# Reading the interface of a minibinder for phosphoenolpyruvate--glycerone phosphotransferase

A phenylalanine stands out from one helix of this target, a phosphoenolpyruvate--glycerone phosphotransferase from Bacillota, in a site edged by methionines, polar residues and loops. The binder is a helical protein of 66 residues. All structures and binding outcomes here come from computation, and none has been measured.

Target sequence: MSTGILIVSHSEKLAQGLVELVSEMGNENVIIREAGGTSDGRLGTDAVRIQEALESSDFENCKSILIYCDLGSSIISSEMAIEMIDDDDLTEKIHLVDCPLVEGAFTGVVQASVTDDVDEIINVSKQARDMHKGDDA

Starting binder: MSRAAREEARSIARRRFARLWQAADPHGRFAVQEGALEFLDALRRTGDPDEALRAFEETIERRLNR

Modelled complex:
């Protein structure tokens, strides 16, 4: 069973770059997409763009869909997008993951490649909150 | 090396990553992610799955021994 991963950021280029980075550790069990920036390519977030990505056929066979966000408005827009979805079966699959975007999504992709247990995937992504980046940092 | 051998190495690396990540503390988690990046770099550079998996392990050991 596949896991969907949606990367949401104020920057479309940032989200696209992260998809490129994490996809190298992904496999056929993980579907990775982005909904960064606005629909007209500006900096910002767009709840309709996020909603359309969540409703896309790319995720239709996913057991779960995990949203990874960078900044506060990405979180707010993602919550709004979920509220705009009328399909309860879809919304039950969607999880916002409370973690740092890059490190959490990277680890989430690796875990999603080896299991479809959404609670395990979320847990390993959340563990990125405690990472130390360097010996004395 | 064949595409199948490189894909097998990625599968091994993912499973090792998942195990090591869950056992690690915050410094170890940084090391495990850096090991994964060194694995990918070595695999692209050499095409040698065994060398890439060694790079994964060696990078983690170096980070944890600093």

Each variant is built on the current lead, initially the starting binder, and compared with it. Replacements are always in the binder, and the residues they contact are the target's.

## 1. R29->M

R29, on binder helix 2, rests against target Q127. What does an uncharged methionine do here?

Predicted affinity is about unchanged, and the lead stays. M29 keeps Q127 and adds M131, so the positive charge seems dispensable.

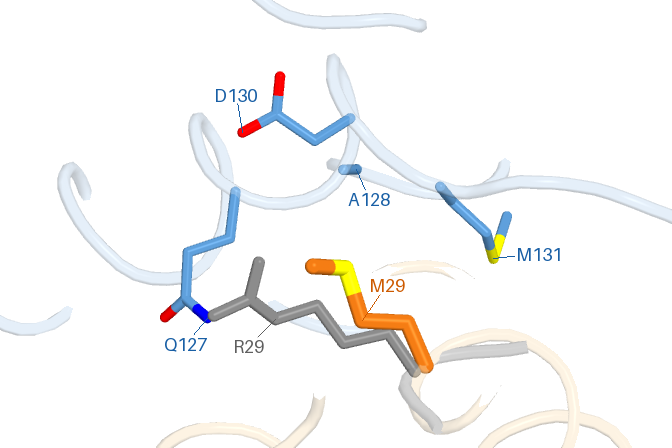
R29->M near target Q127 and M131, with the old side chain gray, the new one orange and target residues blue. Dashes in these pictures mark polar contacts in a single prediction; the text counts only contacts that most of the models share.

## 2. W21->H/Q33->K

W21, on helix 1, lies among target T107, V124, Q127, A128 and M131, hydrogen-bonding to Q127 and the V124 backbone. Q33, on helix 2, touches E103, F106 and M131 and bonds to T107 and the E103 backbone. Can histidine and lysine stand in?

Predicted affinity falls sharply. The variant cannot be placed reliably on the target, so its contacts are unknown. A smaller ring may underfill the tryptophan's pocket, and lysine may bury a charge, but the effects cannot be separated.

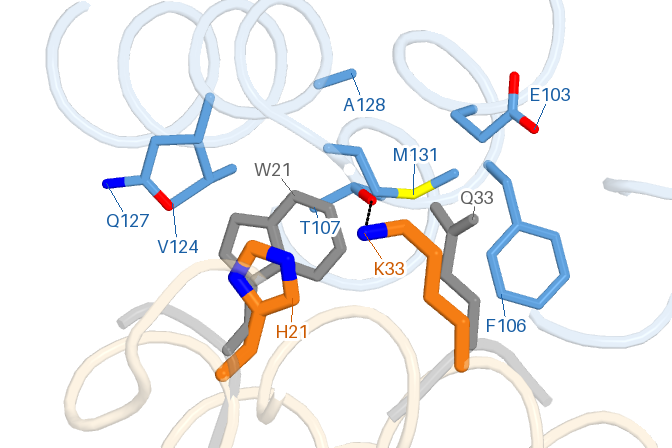
W21->H/Q33->K with target F106, T107, V124 and M131.

## 3. A36->V/R66->L

A36, on helix 2, meets target F106, while the terminal R66 grazes D135. How do two more hydrophobic side chains fare?

The pair is predicted to diminish binding. V36 reaches M25 as well as F106, and L66 has no lasting contact. Crowding beside F106 or the lost charge near D135 could be responsible.

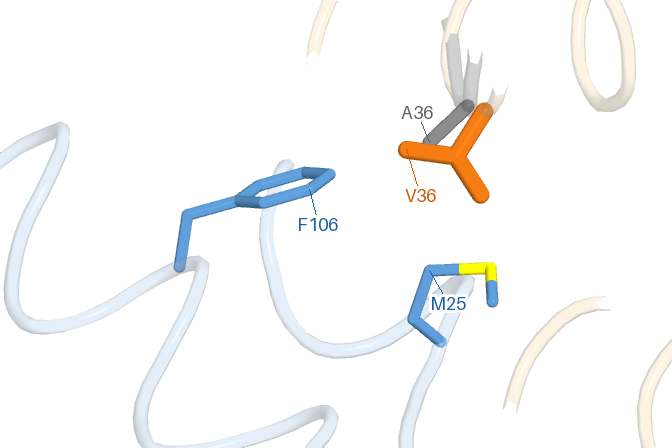
A36->V beside target M25 and F106.

## 4. Q33->H

Q33 sits against target E103, F106 and M131, bonding to T107 and the E103 backbone. Does histidine suit this spot?

This variant is expected to be a weaker binder. H33 keeps those neighbours and the T107 bond but loses the backbone bond. A rigid, polar ring may fit this space less well than a flexible chain.

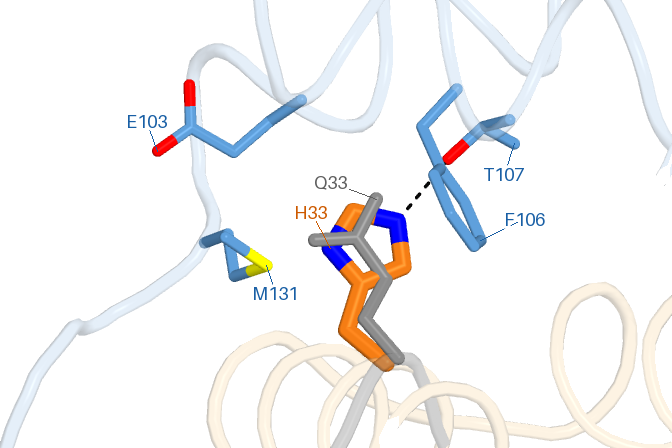
Q33->H among target E103, F106, T107 and M131.

## 5. L40->Y

L40, on helix 2, leans on target E24 and M25. What follows from an aromatic replacement?

Predicted affinity falls. Y40 touches only E24, and elsewhere binder R14 loses target N27 and binder H27 loses H132. The bulkier ring probably nudges the binder out of position.

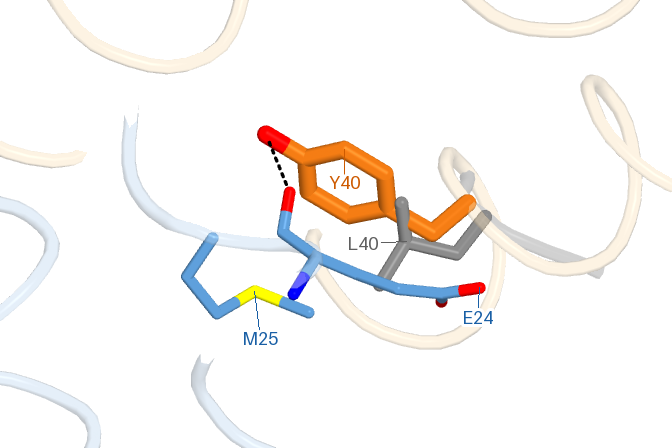
L40->Y beside target E24 and M25.

## 6. R29->S/A36->L

R29 contacts target Q127, and A36 contacts F106. What if the first shrinks and the second grows?

The combination is predicted to diminish binding. S29 trades Q127 for M131, and L36 adds M25. Binder W21 gains a backbone bond to Q127, while R14 loses N27. Both enlargements at 36 accompany a predicted decline, suggesting tight space, though neither is tested alone.

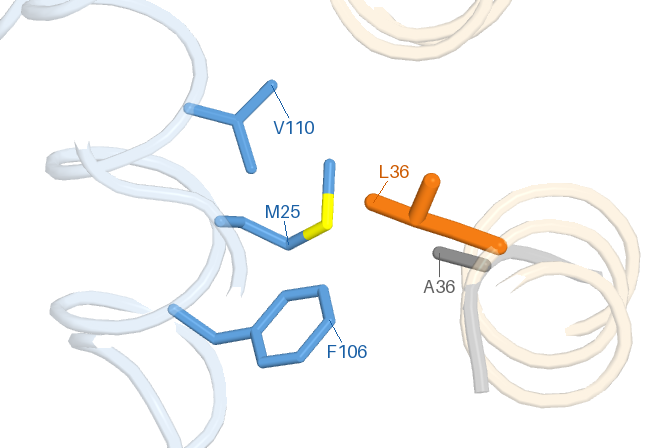
A36->L near target M25, F106 and V110.

## 7. Q22->M/F30->P

Q22, on helix 1, brushes target Q111 and V124. F30, on helix 2, spreads over M131, K133 and G134. How do methionine and proline compare?

A weaker binder is expected. M22 makes only glancing contacts, and P30 keeps just M131. Binder P26 loses target H132, H27 loses its bond to it, and Q33 loses F106. Proline removes a broad ring and may distort the helix, making it the likelier cause.

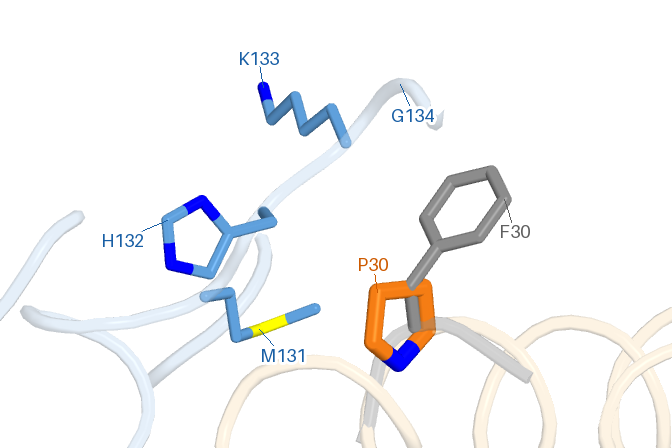
F30->P by target M131, H132, K133 and G134.

## 8. Q33->M

Q33 bonds to target T107 and the E103 backbone, next to F106 and M131. What happens with a nonpolar chain of similar length?

The replacement is predicted to boost binding, and this variant becomes the current lead. M33 lies against E103 and F106 without either hydrogen bond, and binder R29 picks up M131. A flexible, nonpolar chain plausibly suits the F106 ring better than glutamine or histidine, with less cost for shedding water.

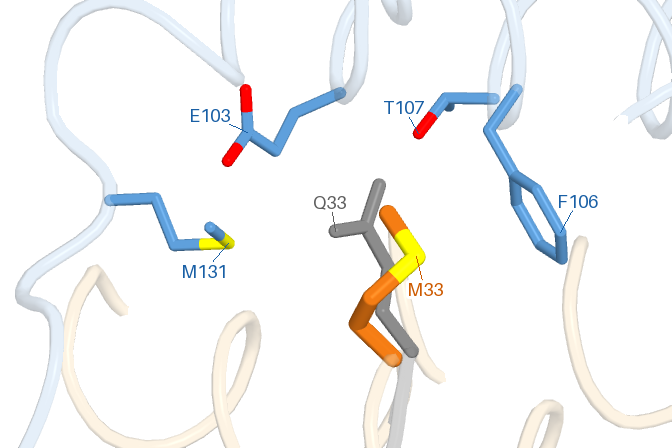
Q33->M among target E103, F106, T107 and M131.

## 9. R10->K/R29->K

R10, on helix 1, bonds to the target's E24 backbone, and R29 now touches Q127 and M131. Does it matter which basic residue is used?

Predicted affinity rises, so both lysines join M33 in the current lead. K10 keeps the backbone bond, while K29 keeps its neighbours and adds a hydrogen bond to Q127. That bond may explain the gain, but neither replacement is isolated.

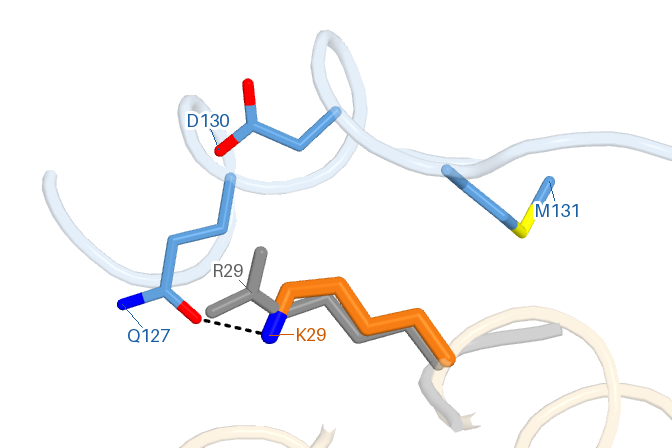
R29->K near target Q127, D130 and M131.

## 10. R14->I/M33->F

R14, on helix 1, bonds to the backbone of target M25 and G26 and touches M25, N27 and V110. M33 meets E103 and F106. How do isoleucine and phenylalanine perform?

This variant is expected to be a weaker binder. I14 touches M25 and S113 but cannot supply arginine's hydrogen bonds, a likely cost. F33 adds M131, though its ring may fit poorly. Binder K10 swaps its E24 backbone bond for a salt bridge.

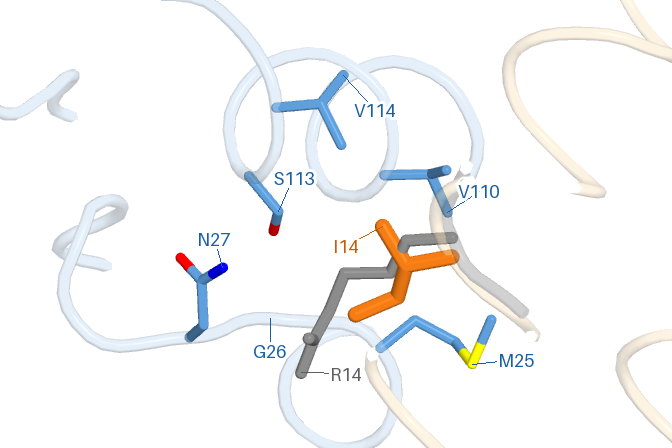
R14->I near target M25, G26, N27, V110 and S113.

## 11. L53->I

L53, on helix 3, has no persistent target contact. Does its isomer make a difference?

Predicted affinity holds steady, and the lead stays. I53 is likewise off the interface, where such a conservative replacement seems tolerated.

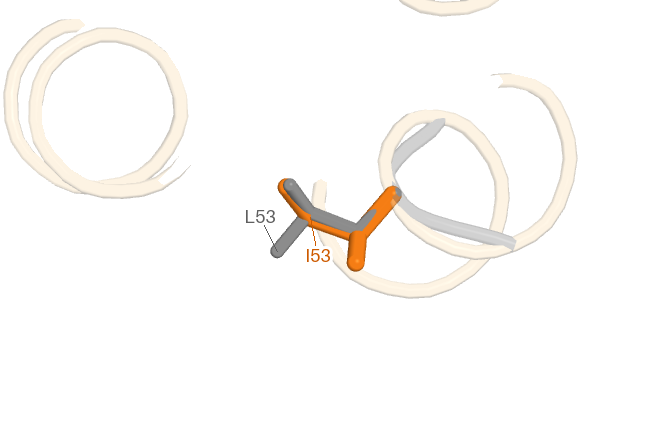
L53->I, with no target residue near enough to draw.

## 12. P26->L/R66->K

In the current lead, binder P26, on helix 2, touches target D130 and H132 and shares a backbone-to-backbone bond with H132. R66 rests on D135. What do leucine and lysine bring?

The pair is predicted to diminish binding greatly. L26 keeps both neighbours but loses the bond, K66 has no stable contact, and binder F30 loses G134. Proline may shape the backbone to meet this target loop, although the R66 replacement could also contribute.

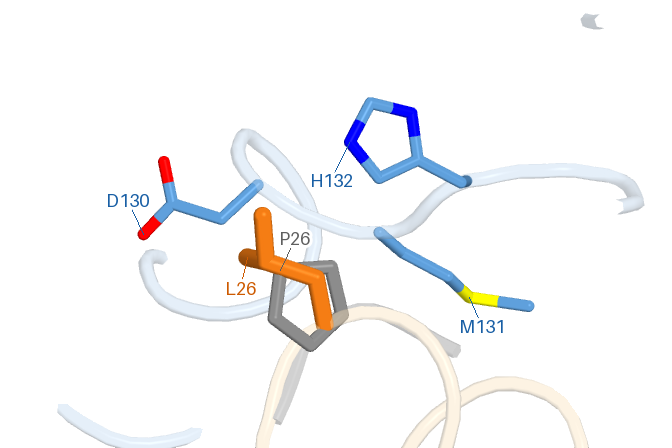
P26->L beside target D130, M131 and H132.

## 13. K10->R/R14->L

K10 bonds to the target's E24 backbone, and R14 to that of M25 and G26. What if arginine returns to 10 and leucine occupies 14?

Predicted affinity falls steeply. R10 keeps its bond, while L14 touches M25, V110 and S113 without hydrogen bonding. Since earlier leads carry R10, suspicion rests mainly on 14, where nonpolar contact seems a poor substitute for bonds to backbone carbonyls.

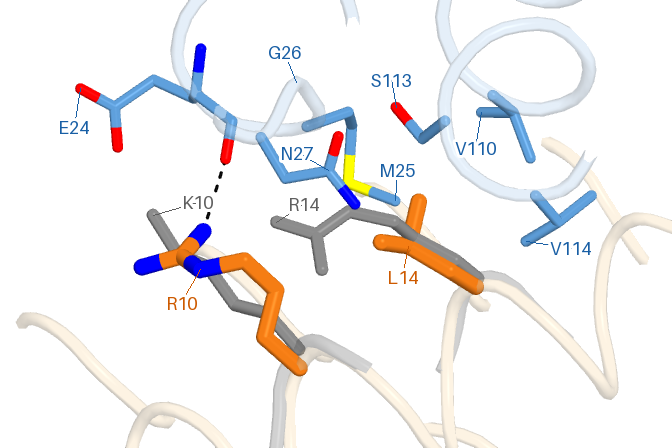
K10->R/R14->L near target E24, M25, G26 and V110.

## 14. F17->Y/Q22->P

F17, on helix 1, covers target F106, T107 and V110. Q22 now bonds to E120 and touches V124. What comes of tyrosine and proline?

Predicted binding is much the same, and the lead stays. Y17 adds a bond to T107, and binder M33 gains M131. P22 merely skims V124 and Q127, and W21 loses its bond to Q127. Gains and losses may cancel.

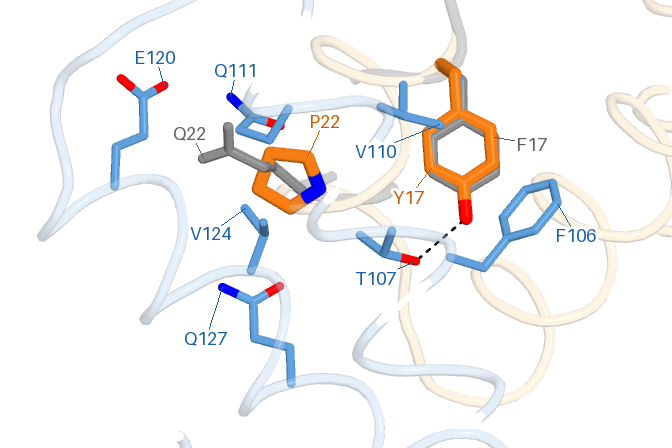
F17->Y/Q22->P near target F106, T107, E120 and V124.

## 15. F17->Y/L53->I

F17 lies over target F106, T107 and V110, and L53 is away from the interface. How does this pairing fare?

Predicted affinity stays level, so neither replacement is kept. Y17 again bonds to T107, M33 gains M131, and I53 remains out of contact. With L53->I neutral alone, the added hydroxyl appears to offer little.

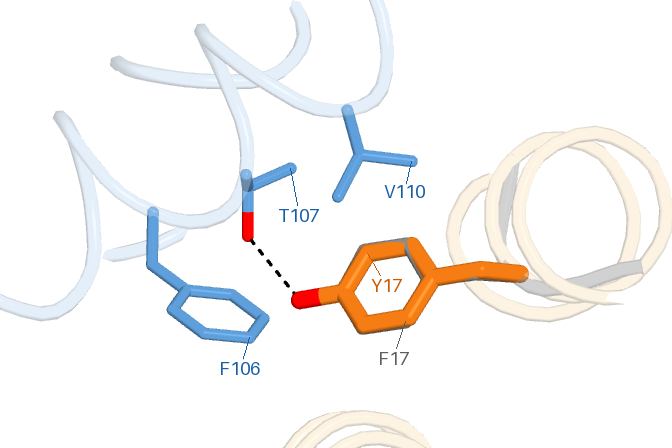
F17->Y against target F106, T107 and V110.

## 16. A13->V/Q22->P

A13, on helix 1, grazes target M25, while Q22 bonds to E120 and touches V124. What do valine and proline change?

The variant is expected to bind about as well as the lead, which stays. V13 meets M25 more fully, and P22 only brushes Q127. The E120 bond again seems expendable, perhaps because water competes for it.

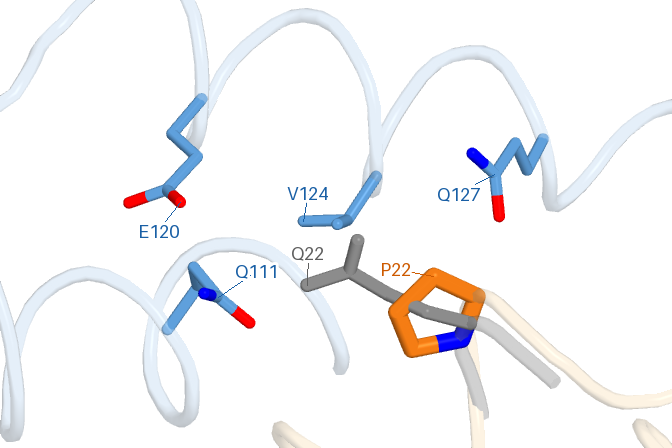
Q22->P near target E120, V124 and Q127.

## 17. R6->Y

R6, on helix 1, makes no lasting target contact. Does tyrosine alter the picture?

Predicted affinity is essentially unchanged, and the lead stays. Y6 finds no lasting partner either, which probably explains the result.

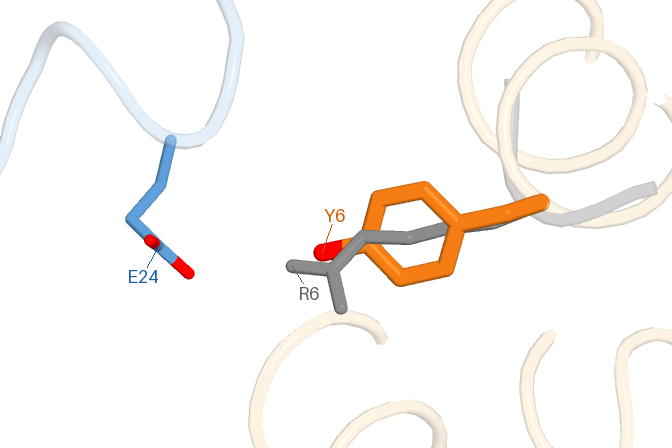
R6->Y with target E24.

## What this target favors

The best design is variant 9, carrying R10->K/R29->K/Q33->M. It is expected to be a stronger binder than the start, and its interface is modelled with confidence.

Final binder: MSRAAREEAKSIARRRFARLWQAADPHGKFAVMEGALEFLDALRRTGDPDEALRAFEETIERRLNR

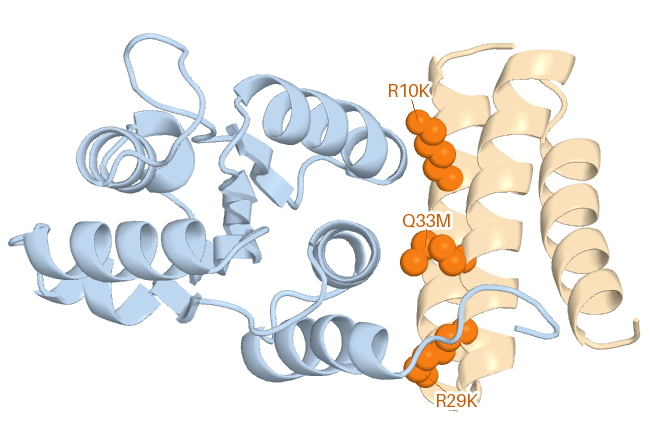
The final complex, with the target pale blue, the binder pale orange and side chains that differ from the start as orange spheres.

The predictions favor a nonpolar cover for target F106: an aromatic ring at binder 17, flexible methionine at 33, small alanine at 36 and the untested L37. They also favor keeping W21 in its pocket and L40 against target M25.

Around that core, they favor R14 and K10 bonding to the target backbone from E24 to G26, K29 bonding to Q127, and P26 and F30 against the H132 loop. Binder H27 bonds to H132, R44 pairs with E24 and R66 touches D135, though none is tested alone.

The predictions disfavor histidine at 33 and tyrosine at 40. On evidence from paired replacements, they also argue against shrinking W21, putting nonpolar residues at 14, enlarging A36, or disturbing P26 and F30.